Designing a minibinder against elongation factor P

The target is elongation factor P (EF-P) from Nitrobacteraceae: MKISERYKTTDQVEKATIEERNYTYLYEDQDGFHFMNPETYDQVQVPKDVVGTQAAYLQENMTVKLSMHDTNPVSIALPQRVTLEVVDTEPVTKGQTASSSYKPAVLSNGVRTGVPPHITVGTRIVVMTEDGSYCERAKD

The starting binder is: SLYEETLRRVRAAAPGVPLRAVRTLYNIVRERSEKQGRERGLSEGEIRRVIRRTLREIFRAFAEKARRARQ

Computed backbone of the complex, before any changes:
């Protein structure tokens, strides 16, 4: 905890503790996103506001890190990368090279991102969960 | 199968839980129980009984939540 390190030389009594724990995503409903600790089987609900825009990248069986204050989730960290399918983009044209400009694509979770020109609809790609940026084609 | 039994019990106790979530929950319990059971030398039959008991306890949590939501 960064605050506690800054106070270690000044006799601090830490009043709040943030713990990171691994949780597996189960499902979403009207109340939020539901997770389970795979070691204790404890279930926790994370409000939609805490997950924010990264909700688009949650996938079945995904392991996330929840930052917990007591029993309350205060933040979530998704895996840095996720595999998604391209559901819409421009077709490849004859003579087009693996050249310079990325083209727009829509991914299976609805996110819009740029992809290299050779990527076609149905291609599975790896993107960054932070901003949806293209990393590579999936190796599966 | 044990998965099908699990699904039936969860749907009875907490019908709002999607099928995909039951599958994920079952796999978490199965994988952990198989790993721990094999490390301890349990038979496959003993491991299945541990899985069933663990899932039953989880079902009780679902049922309790559903009962409170109706009140």
């Amino acid at each position: 905890m960064k605050i506690s390190e800054r106070y270690k030389t000044t006799d601090q009594v830490e009043k709040a503790t943030i713990e990171e724990r691994n949780y597996t995503y189960l499902y979403e409903d009207q109340d939020g996103f539901h997770f389970m600790n795979p070691e204790t089987y404890d279930q926790v609900q994370v409000p939609k506001d805490v997950v924010g825009t990264q909700a688009a990248y949650l996938q079945e069986n995904m392991t996330v890190k929840l930052s917990m204050h007591d029993t309350n989730p205060v933040s979530i960290a998704l895996p840095q990368r996720v595999t998604l399918e391209v559901v819409d983009t421009e077709p490849v044209t004859k003579g087009q090279t693996a050249s310079s400009s990325y083209k727009p694509a829509v991914l299976s979770n609805g996110v819009r991102t740029g992809v290299p020109p050779h990527i076609t609809v149905g291609t599975r790609i790896v993107v960054m969960t932070e901003d949806g940026s293209y990393c590579e084609r999936a190796k599966d | 199968s044990l998965y099908e039994e699990t699904l039936r019990r969860v749907r009875a106790a907490a019908p709002g839980v999607p099928l995909r979530a039951v599958r994920t929950l079952y796999n978490i319990v199965r994988e952990r129980s198989e790993k721990q059971g094999r490390e301890r030398g349990l038979s496959e039959g003993e491991i299945r009984r541990v899985i069933r008991r663990t899932l039953r306890e989880i079902f009780r949590a679902f049922a309790e939540k559903a009962r409170r939501a109706r009140q």

All structures and outcomes here come from computer prediction, not from measurements at the bench.

1. Ala21Val enlarges a small residue in the binder's second helix that rests against the target's Leu26 and Tyr27. The result is a large predicted loss, and the starting design remains the incumbent, the best so far. No reliable binding arrangement emerges, which suggests there is little room here for a branched side chain.

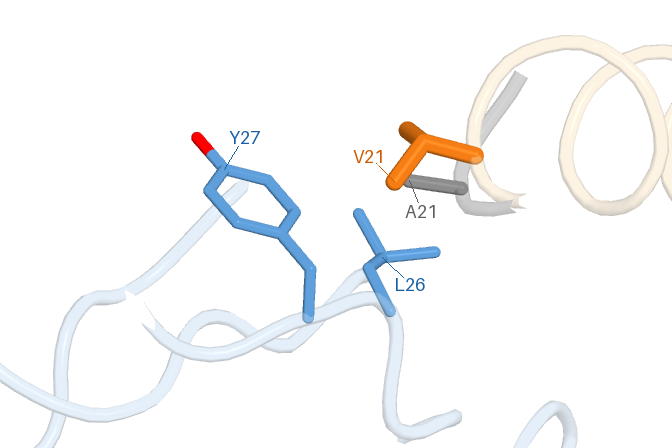
Ala21Val beside the target's Leu26 and Tyr27, with the old side chain gray, the new one orange and target residues blue. Each close-up shows one of several predicted models, with close polar atoms joined by dashes; the text counts only contacts that most of the models share.

2. Val17Ala/Arg23Lys/Ile28Val/Val29Ile alters binder residues that touch, respectively, the target's Tyr27, its Glu60 (by a salt bridge), its Thr24, Met36 and Pro38, and its Tyr41. Together they bring a large predicted loss. The binder cannot be placed with confidence. Trimming Val17 and Ile28 may remove useful packing, but no mutation can be singled out.

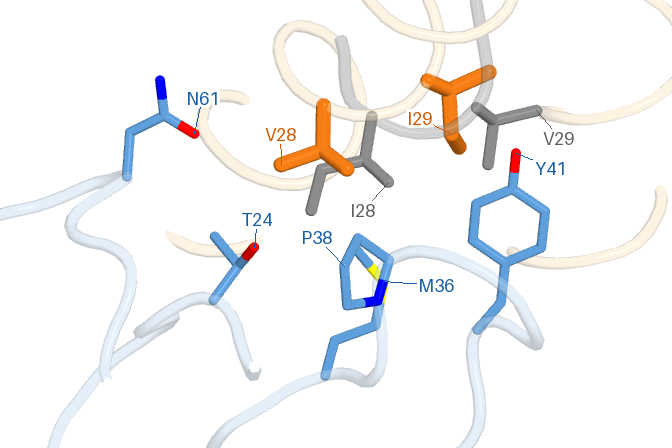
Ile28Val and Val29Ile with the target's Thr24, Met36, Pro38 and Tyr41.

3. Ala21Arg puts a long, charged side chain where alanine meets the target's Leu26 and Tyr27. The predicted loss is large, with no dependable model of the complex. Arginine is chemically very unlike valine, so their shared excess of bulk is the simplest explanation.

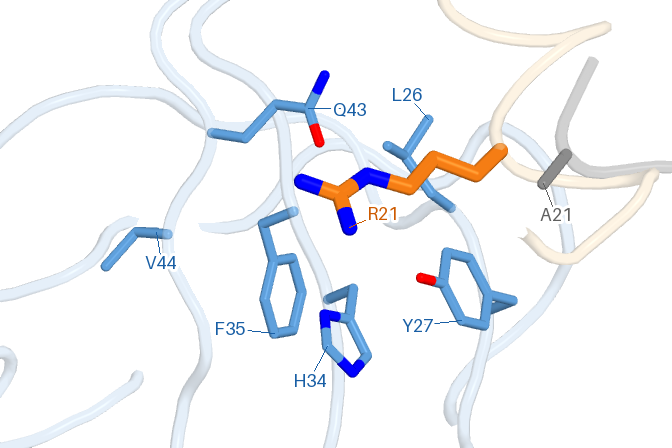
Ala21Arg, overlaid on the earlier design's position, near the target's Leu26, Tyr27 and His34.

4. Leu25Pro replaces a second-helix leucine that lies against the target's Met36. Predicted binding is essentially unchanged, and the incumbent stays. Proline touches both Met36 and Leu26, and the binder's Thr24 gains a hydrogen bond to the target's Asn61. Meanwhile Val17 leaves the target's Tyr27, Ala21 leaves its Leu26, and Arg20 loses its salt bridge to Glu60. These shifts may roughly cancel.

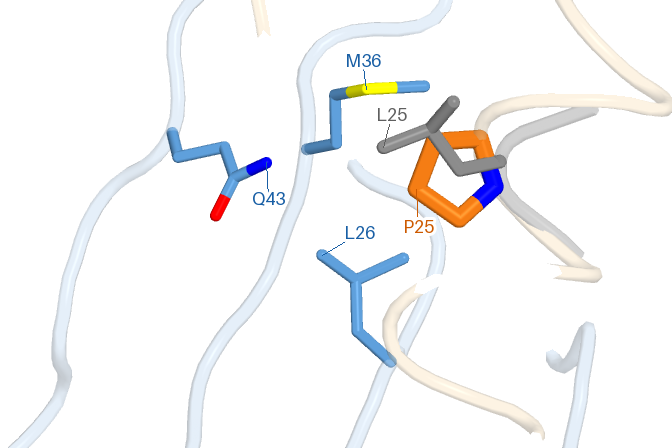
Leu25Pro with the target's Leu26, Met36 and Gln43.

5. Pro18Leu/Arg32Ile changes a loop proline touching the target's Tyr27 and a second-helix arginine that lies along its Glu39 and Tyr41, hydrogen bonding to the Glu39 backbone and to Tyr41. A large predicted loss follows, and the binder's placement becomes uncertain. Isoleucine's side chain cannot make those bonds, and leucine may loosen the loop; either could be responsible.

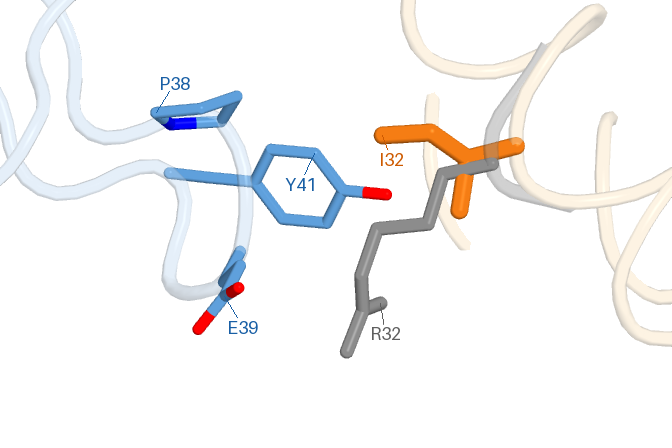
Arg32Ile, overlaid on the earlier design's position, with the target's Pro38, Glu39 and Tyr41.

6. Arg32His changes only that arginine, the partner of the target's Glu39 and Tyr41. This is a predicted gain, and the variant becomes the incumbent. Histidine keeps the packing against both residues and the bond to the Glu39 backbone, but drops the bond to Tyr41. The binder's Thr24 also bonds to the target's Asn61. A compact ring may hold this edge with less flexibility to give up than arginine.

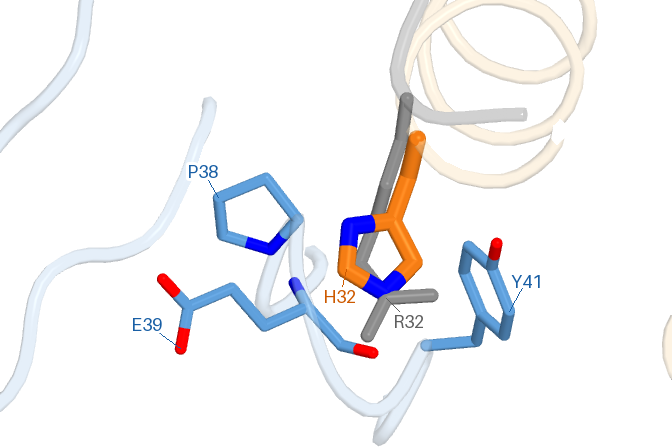
Arg32His with the target's Pro38, Glu39 and Tyr41.

7. Ala21Gly/Ile58Leu/Phe62Leu/Lys65Glu combines the alanine facing the target's Leu26 and Tyr27 with third-helix positions. There, Ile58 touches the target's Met36 and Tyr41, Phe62 its Gln43, and Lys65 hydrogen bonds to its His34. The set gives a large predicted loss. Gly21 and Leu62 only graze their partners, Leu58 keeps just Tyr41, and Glu65 makes no lasting contact. The interface thins in several places, so the cost may be shared.

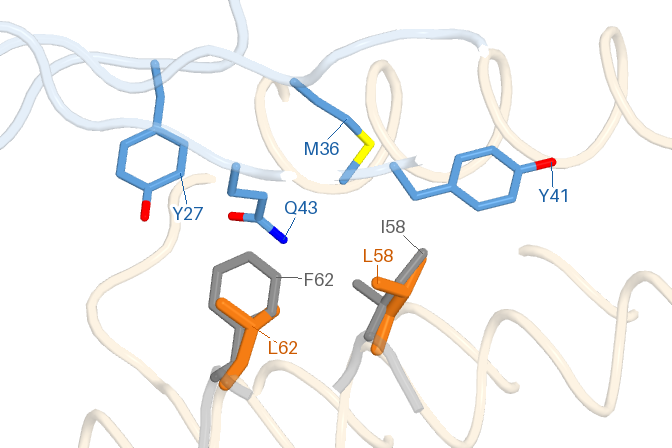
Ile58Leu and Phe62Leu with the target's Tyr27, Met36, Tyr41 and Gln43.

8. Pro18Tyr/Thr54Phe installs aromatic rings at the loop position touching the target's Tyr27 and a third-helix position touching its Tyr41. The outcome is a large predicted loss, without a credible docked structure. The rings may crowd the target's tyrosines, or the loop may need its proline, which was also removed in step 5.

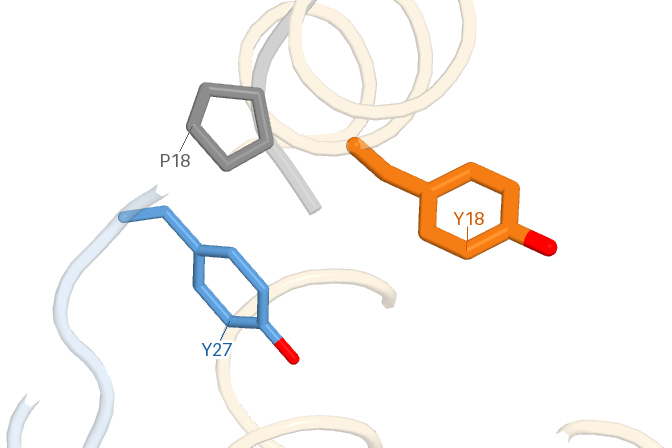
Pro18Tyr, overlaid on the earlier design's position, beside the target's Tyr27.

9. Arg11Ser/Leu19Pro changes residues in the binder's first and second helices, neither in steady contact with the target. The pair earns a predicted gain and joins His32 in the new incumbent. The replacements make no steady contact either, so the interface does not explain the result. Proline often suits the start of a helix and might steady this one, but it was not tested alone.

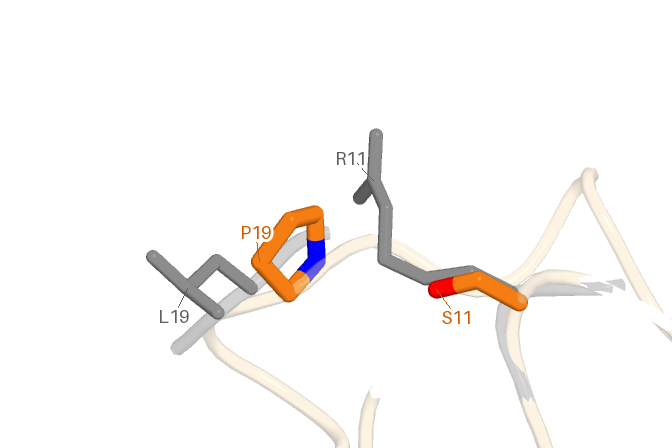
Arg11Ser and Leu19Pro, with no target residue near enough to be drawn.

10. Ile58Val shortens the third-helix residue lying against the target's Met36 and Tyr41. The prediction hardly moves, and the mutation is not kept. Valine still touches Tyr41 but no longer reaches Met36, so that contact seems dispensable from this position.

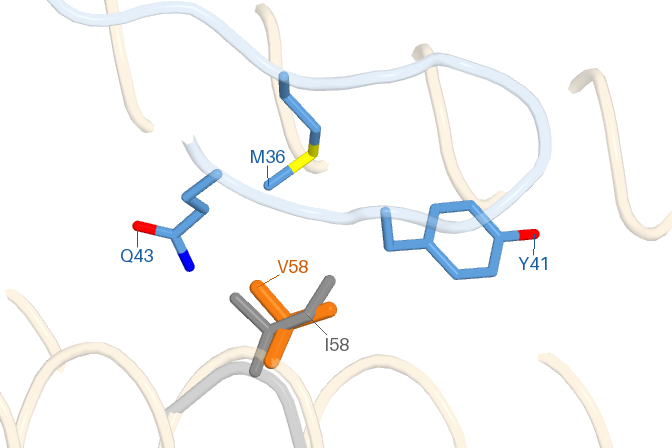
Ile58Val with the target's Met36, Tyr41 and Gln43.

11. Ala21Trp places the largest side chain where alanine contacts the target's Leu26 and Tyr27. It produces a large predicted loss and no trustworthy complex. Valine, arginine and tryptophan have each done so alone, which argues that the helix sits too close to the target here for much more than a methyl group.

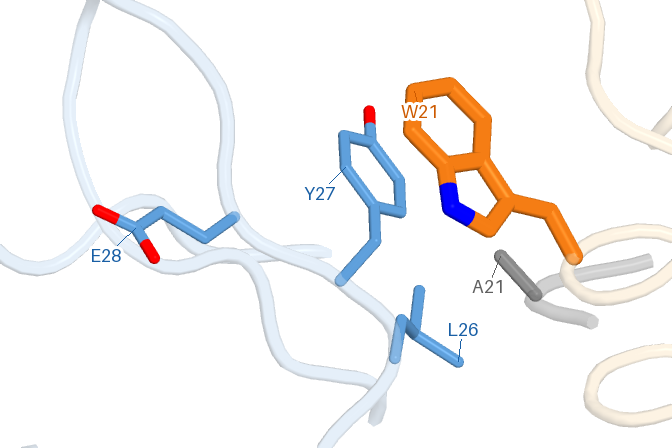
Ala21Trp with the target's Leu26, Tyr27 and Glu28.

12. Val10Ile/Thr24Ile/Leu25Ala/Ile58Val starts from a binder in which Val10 has no steady target contact and Thr24 touches the target's Leu26 and bonds to its Asn61. Leu25 touches the target's Met36, and Ile58 its Met36 and Tyr41. A predicted gain makes this combination the incumbent. Ile24 trades the hydrogen bond for packing across Leu26, Glu60 and Asn61. Ala25 still reaches Met36, Val58 only brushes the target, and Ile10 stays out of the interface. The binder's Arg20 regains its salt bridge to Glu60, while its Lys65 settles against the target's His34 and bonds to Gln43. Broader packing at 24 and less bulk at 25 may seat the helix better, though neither change is isolated.

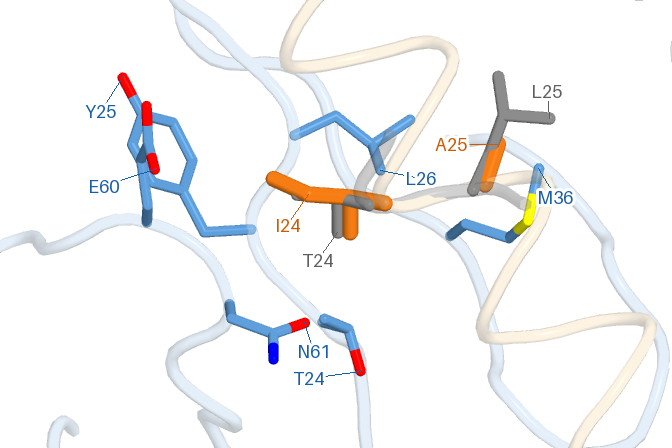
Thr24Ile and Leu25Ala with the target's Leu26, Met36, Glu60 and Asn61.

13. Val17Phe/Ala21Val/Ile24Lys/Phe62Leu alters binder residues touching, in order, the target's Tyr27, its Leu26 and Tyr27, its Leu26, Glu60 and Asn61, and its Gln43. The predicted loss is large. Phe17 scarcely meets Tyr27, Val21 loses Leu26 and Lys24 loses Asn61, while Leu62 keeps Gln43. The binder's Pro18, Arg20 and Ala25 also lose packing, although Lys65 gains a bond to the Gln43 backbone. Val21 may lift the helix away, consistent with step 1, but the other mutations could contribute.

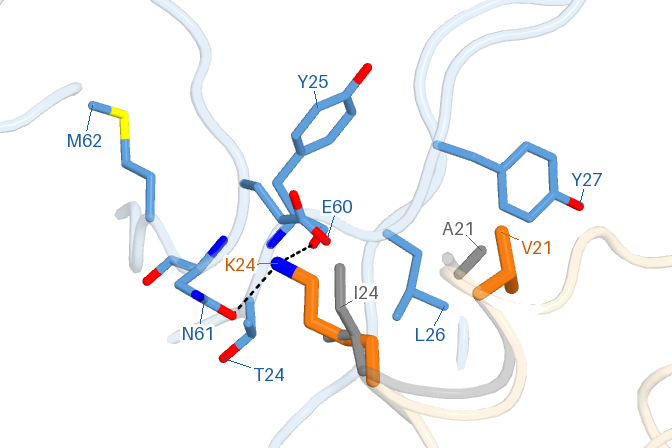
Ile24Lys and Ala21Val with the target's Leu26, Tyr27, Glu60 and Asn61.

14. Ile24His/His32Tyr/Phe62Asn/Lys65Ile replaces the binder's contacts with the target's Leu26, Glu60 and Asn61 (Ile24), Glu39 and Tyr41 (His32), Gln43 (Phe62), and His34 and Gln43 (Lys65). Again the prediction is a large loss. His24 hydrogen bonds to the target's Thr24 and Asn61, and Asn62 to its Tyr27 and His34. However, Tyr32 loses Glu39 and merely grazes Tyr41, Ile65 only skims the target's Gln45, and the binder's Ile28 leaves Tyr41. The new bonds apparently cannot make up for the contacts surrendered.

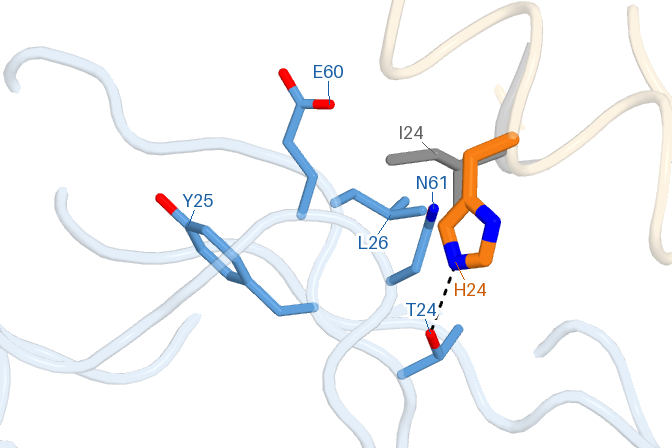
Ile24His with the target's Thr24, Leu26, Glu60 and Asn61.

15. Ala25Pro/Ile28Val changes the alanine on the target's Met36 and the isoleucine spanning its Thr24, Met36, Pro38 and Tyr41. This pair shows a large predicted loss. Pro25 adds Leu26 and Phe62 picks up Tyr27, but Val28 misses the target's Thr24. As in step 4, Val17 and Ala21 lose packing and Arg20 loses its salt bridge. Proline was tolerated then, so the shorter Val28 may matter, or proline may fit this incumbent less well.

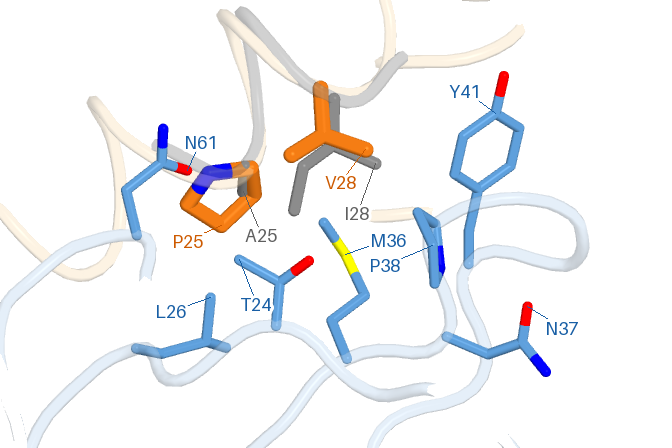
Ile28Val and Ala25Pro with the target's Thr24, Leu26, Met36, Pro38 and Tyr41.

16. Arg20Tyr/Ile24Met/Ile28Asn/Lys65Glu replaces the salt bridge partner of the target's Glu60, the isoleucines covering its Leu26 and Met36, and the lysine bonded to its His34 and Gln43. The change amounts to a large predicted loss, with no convincing placement of the binder. Removing positive charges and putting polar asparagine on a greasy patch are plausible causes that cannot be separated.

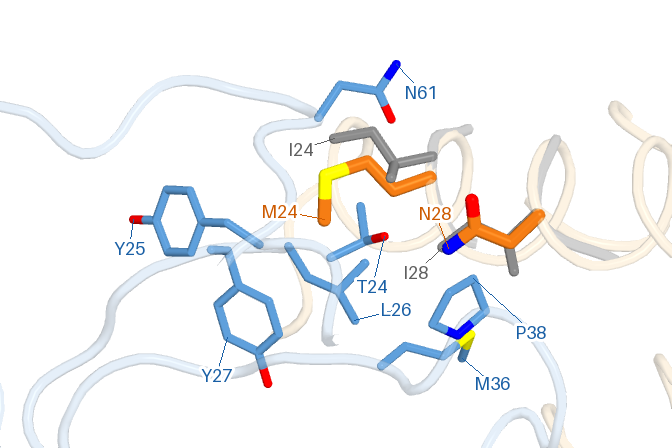
Ile28Asn and Ile24Met, overlaid on the earlier design's position, with the target's Thr24, Leu26, Met36 and Pro38.

The best design is the incumbent from step 12, a large predicted gain over the start, with a confidently modelled interface. It carries Val10Ile/Arg11Ser/Leu19Pro/Thr24Ile/Leu25Ala/Arg32His/Ile58Val.

Its sequence is: SLYEETLRRISAAAPGVPPRAVRIAYNIVREHSEKQGRERGLSEGEIRRVIRRTLREVFRAFAEKARRARQ

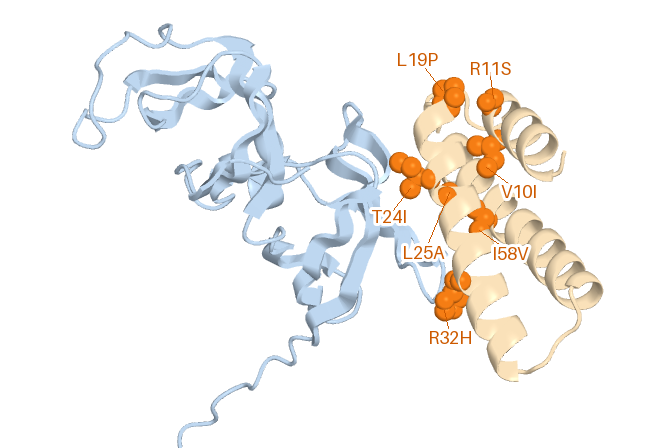
The final complex, with the target pale blue, the binder pale orange and side chains that differ from the start as orange spheres.

The predictions favor a helix lying close against the target's strands, around Leu26, Tyr27, Met36 and Tyr41. The clearest preference is alanine at binder position 21, against Leu26 and Tyr27. Nonpolar isoleucines at 24 and 28 cover the surface from Leu26 and Asn61 to Met36 and Pro38, with alanine sufficing at 25. The binder's Val17 and Pro18 meet Tyr27, its Val29 and Thr54 meet Tyr41, and its Phe62 meets Gln43. Position 58 tolerates valine.

At the edges, the predictions favor histidine over arginine at 32, bonded to the target's Glu39 backbone. The best design also keeps Arg20 for the target's Glu60 and Lys65 for its His34 and Gln43. Above all, the predictions advise against bulk at 21. Replacing Pro18, shortening Ile28 and removing Lys65 also look risky, though those changes were only tested in combination with others.